Substitutions in a minibinder directed at an SMI1/KNR4 family protein

The target was an SMI1/KNR4 family protein from Parasphingorhabdus sp.

Target sequence: MSVLINHLSEMDYLPVDPESQPPENYSLVVEKALQCRLPEHYREFIDYFPRTGACYLESCICLDRKDEKYPDSEICWSSLFGHENSDLGGLIPININYPDYRIENMMIIGDDAFGNWLYMSVEPDKNSSIYFMDRRFSQPGEKSGLLLLAETFEDFILNSFTKAEEFFK

Starting binder, the first parent sequence: MKIILKRLKSKKYTVDAILDEDKGTITLKITSEDEKEEIEVNLEDIDELYLGANYVTVIFKDGRVIIVSSNGIVEKFLEKQ

Backbone model:
């Protein structure tokens, strides 16, 4: 089991709808539908966890650089998109049905709990850098407003951690 | 009239976000094998509502935040970012 898959398993990453029925070789279905080539480690991820998933606890990643817009120097994310029939959680429908949010050589791969999206670069011969689109500071479709979270998808996952929060009051 | 805005399902829980137009409320109905729980929220108290892949998030005008996920209920006060 790869280090990436093991790390997500240790974070209790689970499908949000266990009844979803992803097609075989979902990475190939995604590449065909979105007309892109997926980075090797993202392909490994999406074939192992083909359904939209989330960690049980709040998932966060620390920023490398101080940014006054984020005093805690953390971005917390909710889910990573996969197979699902919903525009709210389906990897393919999100990338097709929201043309105002399309960015050349990028795909939307996840969200946070506040309606913001995660993007991954799929530019040929470039790193799979992961970015955060914060609706408070970015316009749809604008690359210049995105916040870099990690240089590669692998680093995004391996540098993510769960944060203990109070549950249930 | 009642409208289901969102349904989240997991191994343990089903969460429905239900709009009641006549009462002016949204109800977060959490159902598991053993129990049912409801949180009713008046629309006039809501600042923002997000219906995400794994979350229903209610941000109140007074700054409270309720986040309900398919894996459990999370309630905390957050500053809007």
């Amino acid at each position: 089991m790869s280090v990436l898959i093991n790390h997500l398993s240790e974070m209790d990453y689970l499908p949000v709808d266990p009844e979803s029925q992803p097609p075989e070789n979902y990475s190939l279905v995604v590449e065909k539908a979105l007309q892109c080539r997926l980075p090797e480690h993202y392909r490994e991820f999406i074939d192992y966890f083909p359904r939209t998933g989330a960690c049980y606890l709040e998932s966060c990643i620390c920023l490398d650089r101080k940014d006054e817009k984020y005093p805690d120097s953390e971005i917390c994310w909710s889910s990573l998109f996969g197979h699902e029939n919903s525009d709210l959680g389906g990897l393919i429908p999100i990338n097709i049905n929201y043309p105002d949010y399309r960015i050349e050589n990028m795909m939307i791969i996840g969200d946070d709990a506040f309606g913001n999206w995660l993007y991954m670069s799929v530019e040929p011969d470039k790193n799979s850098s992961i970015y955060f689109m914060d609706r408070r500071f970015s316009q749809p479709g604008e690359k210049s407003g995105l916040l870099l979270l990690a240089e590669t998808f692998e680093d995004f996952i391996l540098n993510s951690f769960t944060k203990a929060e109070e549950f249930f009051k | 009239m009642k409208i289901i805005l969102k349904r989240l399902k997991s191994k343990k829980y089903t969460v429905d976000a239900i709009l009641d137009e006549d009462k002016g409320t949204i109800t977060l109905k959490i159902t598991s094998e053993d129990e049912k729980e409801e949180i009713e929220v008046n629309l006039e108290d809501i600042d923002e509502l997000y219906l995400g892949a794994n979350y229903v998030t209610v941000i109140f005008k007074d700054g409270r935040v309720i986040i309900v996920s398919s894996n459990g209920i999370v309630e905390k006060f957050l500053e809007k970012q």

All structures and outcomes below are computed estimates, and none was measured in an experiment.

1. The binder substitution G72L replaced a strand glycine that grazed target F168. The mutant ranked about the same as the parent sequence and was not kept. Leucine only brushed target L57 and F167, so its added bulk apparently found little to grip.

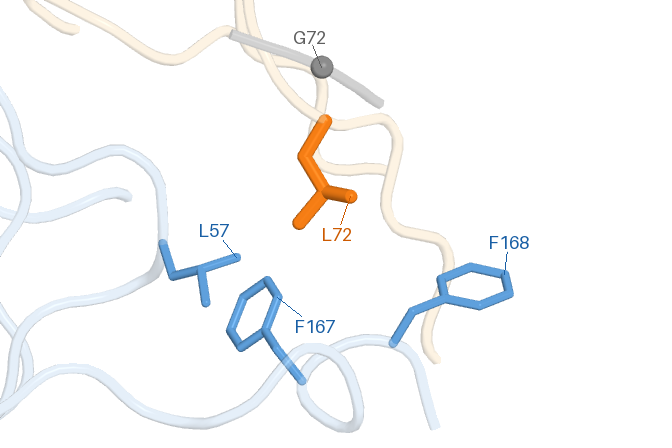
G72L near target L57, F167 and F168, with the old side chain gray, the new one orange and target residues blue. These views use one predicted model apiece and draw its polar contacts as dashes; the text follows the consensus of the predictions, so the two can differ.

2. Y55F and Q81E altered a strand tyrosine lying against target S78 and A113 and a terminal glutamine resting on target R136. The ranking was essentially unchanged, and neither was retained. Phenylalanine kept the tyrosine's partners, suggesting that the hydroxyl was dispensable. Glutamate made no lasting contact, while binder V65 settled against target F114.

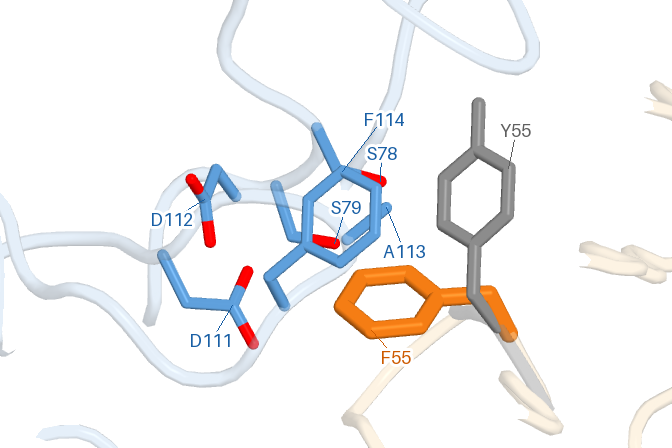
Y55F with target S78, A113 and F114.

3. K6R, Y55H and V65A changed a lysine with no stable partner, the same tyrosine, and a valine at the edge of target F114. This mutant ranked better and became the parent sequence. Arginine formed a salt bridge with target E84, histidine hydrogen-bonded to target S78 while staying against A113, and alanine lost contact. Either new polar interaction could explain the gain.

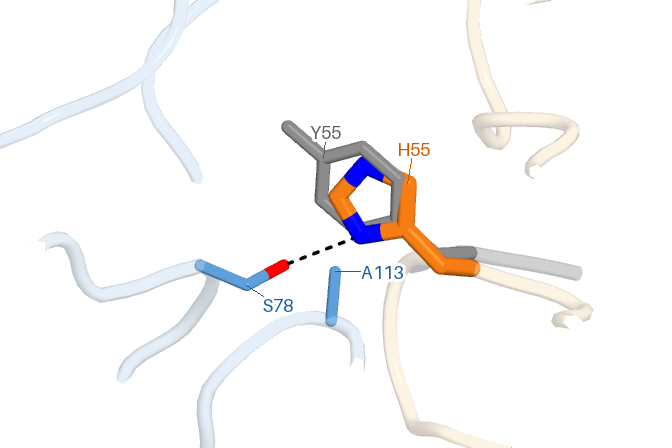
Y55H with target S78 and A113.

4. R6Y and I73V replaced the arginine paired with target E84 and a strand isoleucine touching target Y56. The mutant ranked worse. The binder shifted, with tyrosine on target L88, valine barely reaching target F167 and F168, and binder N54 parted from target V16. Losing the salt bridge may have outweighed new hydrophobic contacts elsewhere.

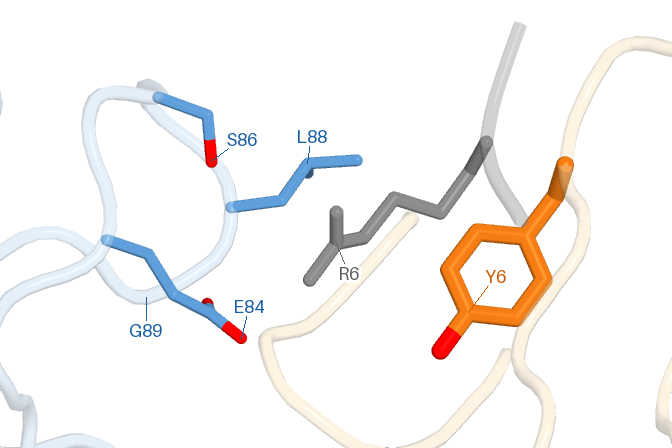
R6Y with target E84 and L88.

5. H55Y, I67L and N71D altered the histidine bonded to target S78, a strand isoleucine against target A113 and F114, and a loop asparagine bonded to the backbone of target Y56. The result ranked far worse. The binder could not be placed reliably, leaving the cause unclear, although tyrosine at 55 had been tolerated in the starting design.

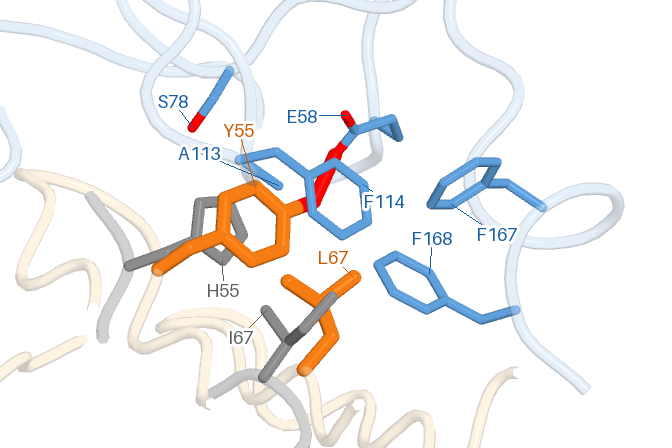
H55Y and I67L with target S78, A113 and F114.

6. L5D changed a first-strand leucine that had no consistent contact with the target. It ranked far worse than the parent sequence. Aspartate found no partner either, yet the binder moved. The contacts do not explain the loss, but leucine may support the binder's own fold, and aspartate is a poor strand former.

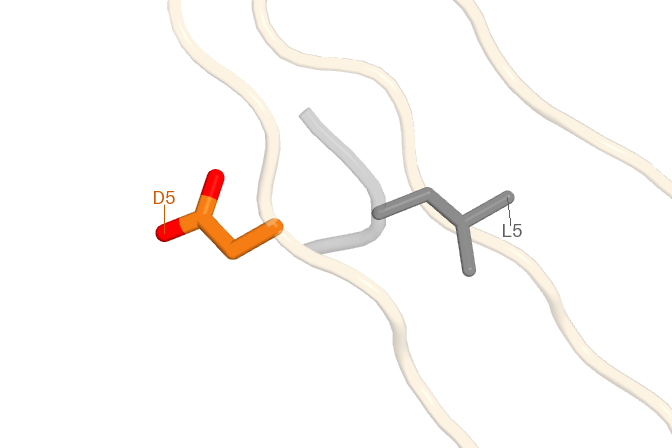
L5D, with no target residue close enough to be drawn.

7. R6L, K11R and N54Q replaced the partner of target E84, a loop lysine skimming target P18, and a loop asparagine that touched target V16 and A54 and hydrogen-bonded to S78. Together they ranked worse. Leucine lay on target L88, and arginine grazed target L14. Glutamine kept the asparagine's neighbors but bonded to the S78 backbone. The missing salt bridge was again a plausible cost.

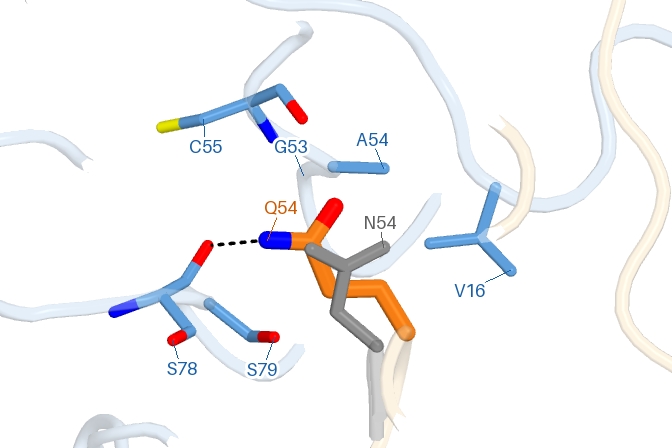
N54Q with target V16, A54 and S78.

8. R6F, Y50Q and H55L changed the same arginine, a strand tyrosine covering target F114 and G115, and the histidine at target S78. This mutant ranked far worse, and no dependable binding position emerged. The new side chains could supply neither the salt bridge nor the histidine's hydrogen bond, and glutamine suits a phenyl ring poorly, so the losses may have compounded.

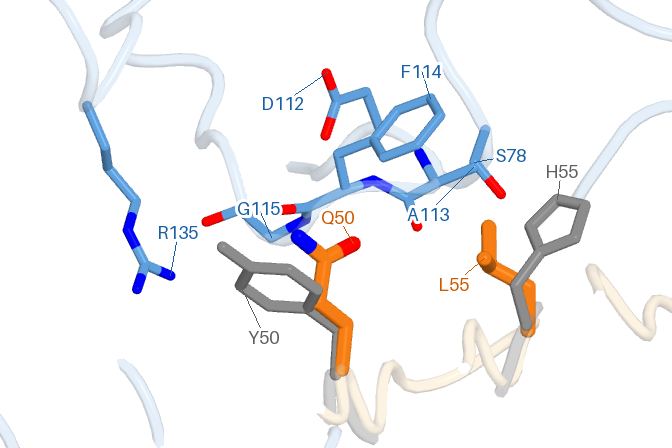
Y50Q and H55L, laid onto the parent's pose, with target S78, F114 and G115.

9. R6L was next combined with S10D, at a loop serine just touching target V16. The pair ranked worse. Neither new residue held a contact, and the binder shifted. Besides the lost pairing with target E84, the added negative charge may have been unwelcome near an acidic target loop.

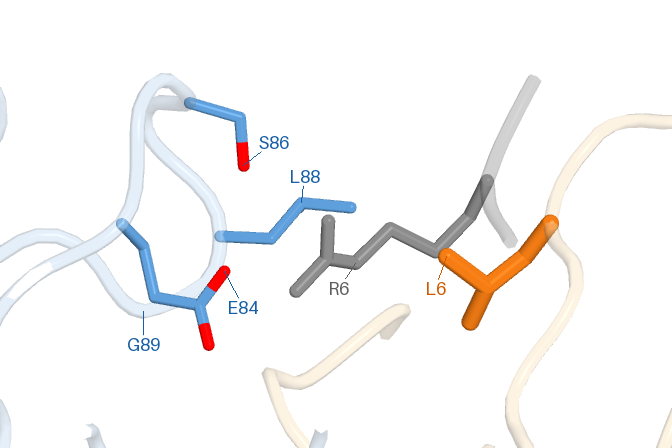
R6L with target E84 and L88.

10. N71F and I73V replaced the asparagine and isoleucine that both met target Y56. The mutant ranked better and was adopted as the parent sequence. Phenylalanine gave up the backbone hydrogen bond but spread across target L14, A54 and Y56, while valine stayed on Y56. Broader hydrophobic coverage was the likely benefit, though the two substitutions were not separated.

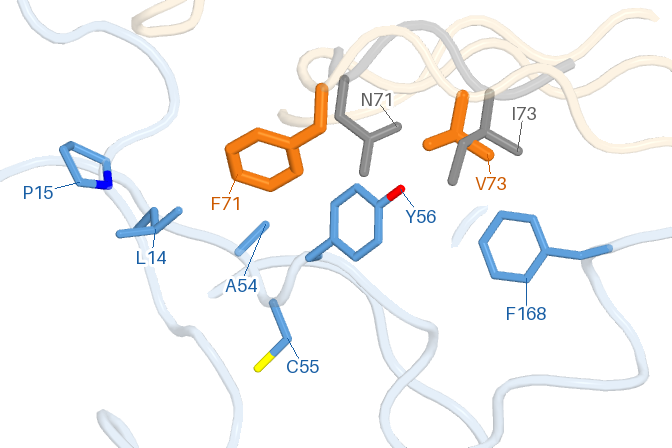
N71F and I73V with target L14, A54 and Y56.

11. S70A, F71D and Q81R altered a loop serine grazing target V16, the newly added phenylalanine, and the glutamine now barely reaching target R136. The ranking was worse. Alanine still grazed V16 and arginine made a backbone hydrogen bond with R136, but aspartate retained only target Y56. Binder A53 also lost its backbone bond to target D111. A small charged residue probably served the hydrophobic patch poorly.

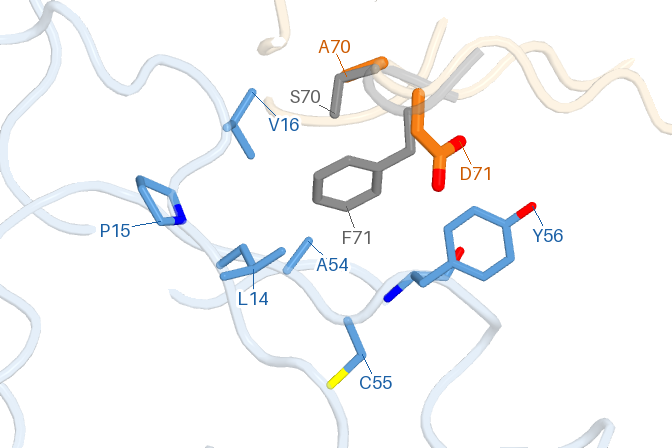
F71D and S70A with target L14, V16, A54 and Y56.

12. N54Y and V73K changed the asparagine against target V16 and A54 and the valine against target Y56. This combination ranked far worse. Tyrosine reached further, to target S78 and S79, whereas lysine left Y56. Binder A53 lost target F81 and D111, and the salt bridge from binder K9 to target E19 broke. The bulky ring may have pried its loop away.

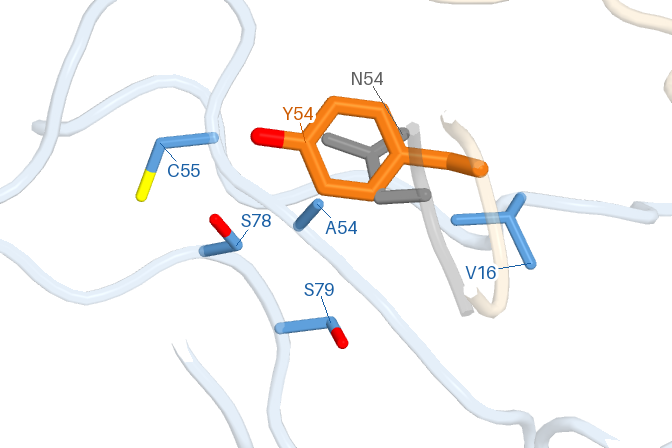
N54Y with target V16, A54, S78 and S79.

13. A53V and F71V replaced the loop alanine seated on target F81, with its backbone bonded to D111, and the phenylalanine spanning target L14, A54 and Y56. The mutant ranked far worse, and the binder moved. V53 touched more of the target but lacked the D111 bond, V71 relinquished L14 and A54, and binder K9 lost its salt bridge. One site was perhaps overfilled and the other underfilled.

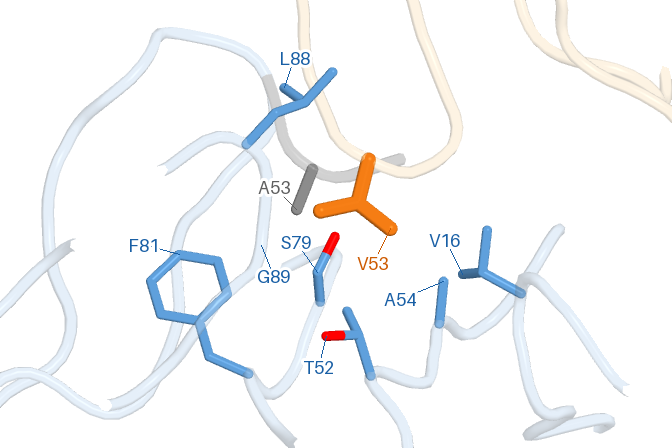
A53V with target V16, T52, S79 and F81.

14. S10I changed the serine lightly touching target V16 and P18. On its own, this substitution ranked far worse. Isoleucine merely brushed V16. Although binder K11 gained target Y56, binder F71 lost target L14 and A54, and binder A53 lost its D111 bond. A branched side chain may have reshaped the loop and unseated distant contacts.

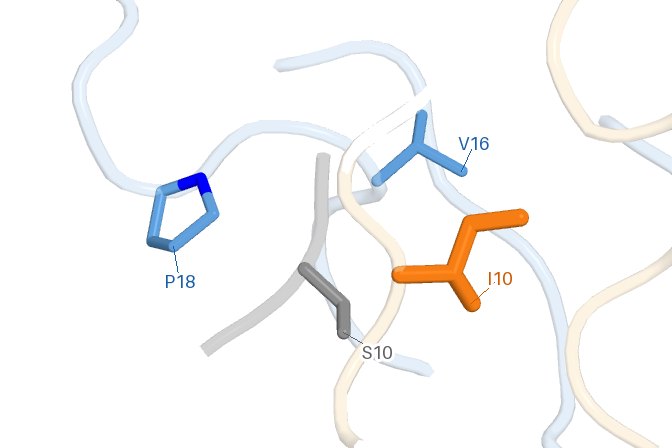
S10I with target V16 and P18.

15. A53L and L78K altered the alanine at target F81 and D111 and a strand leucine then lacking any firm target contact. They ranked far worse than the parent sequence. Leucine kept F81 but not the D111 bond, and lysine found no partner. Binder K9 again lost target E19, and binder E75 came near the like-charged target E58. Crowding at 53 seems likely, though L78K may also have disturbed the fold.

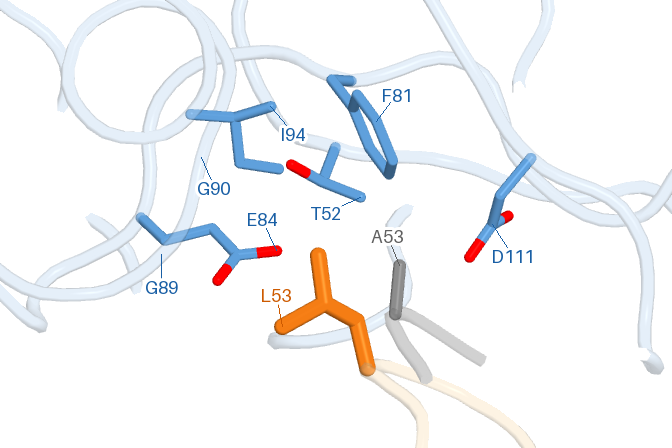
A53L with target T52, F81 and D111.

16. Y50L replaced the tyrosine that now hydrogen-bonded to target D111 and lay over A113, F114 and G115. The mutant ranked better and became the parent sequence. Leucine touched only F114, so the contacts alone do not explain the gain. A smaller hydrophobic side chain may have let the surrounding interface settle more comfortably.

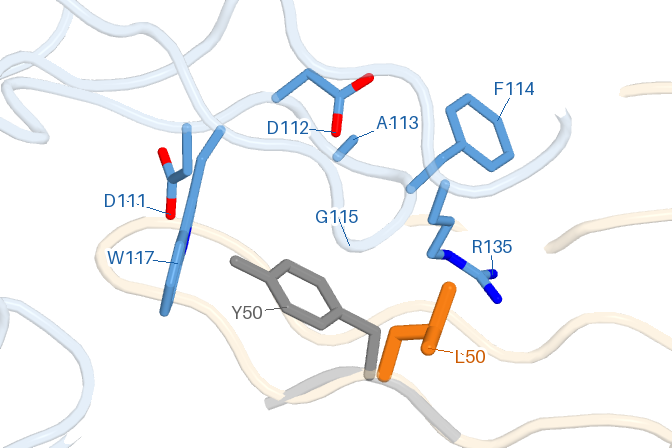
Y50L with target D111, A113, F114 and G115.

This last parent sequence was the best overall. It carried K6R, Y50L, Y55H, V65A, N71F and I73V, ranked far better than the starting design, and had a confidently predicted interface.

Final binder: MKIILRRLKSKKYTVDAILDEDKGTITLKITSEDEKEEIEVNLEDIDELLLGANHVTVIFKDGRAIIVSSFGVVEKFLEKQ

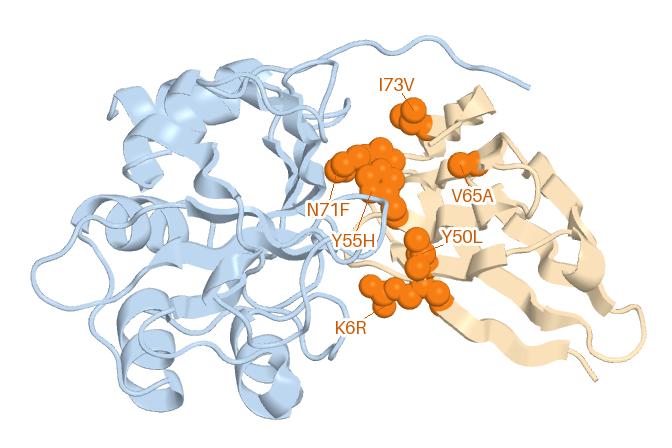
The final complex, with the target pale blue, the binder pale orange and side chains that differ from the start as orange spheres.

The predictions favor a binder that covers two hydrophobic patches. Target F114 took binder L50, T57, I59 and I67, with leucine preferred to tyrosine at 50. Target L14, A54 and Y56 suited an aromatic ring at binder 71, supported by valine at 73. Between the patches, the favored arrangement was a small alanine at binder 53, against target F81 with its backbone bonded to D111, and binder N54 and H55 hydrogen-bonding to target S78. Binder R6, K9 and E48 supplied complementary charges for target E84, E19 and R135.

The predictions disfavor enlarging binder 53 or 54, removing the positive charge at 6, and placing aspartate or valine at 71, although each of these came with other substitutions. L5D and S10I were each harmful alone, so even positions that scarcely meet the target should be changed with caution.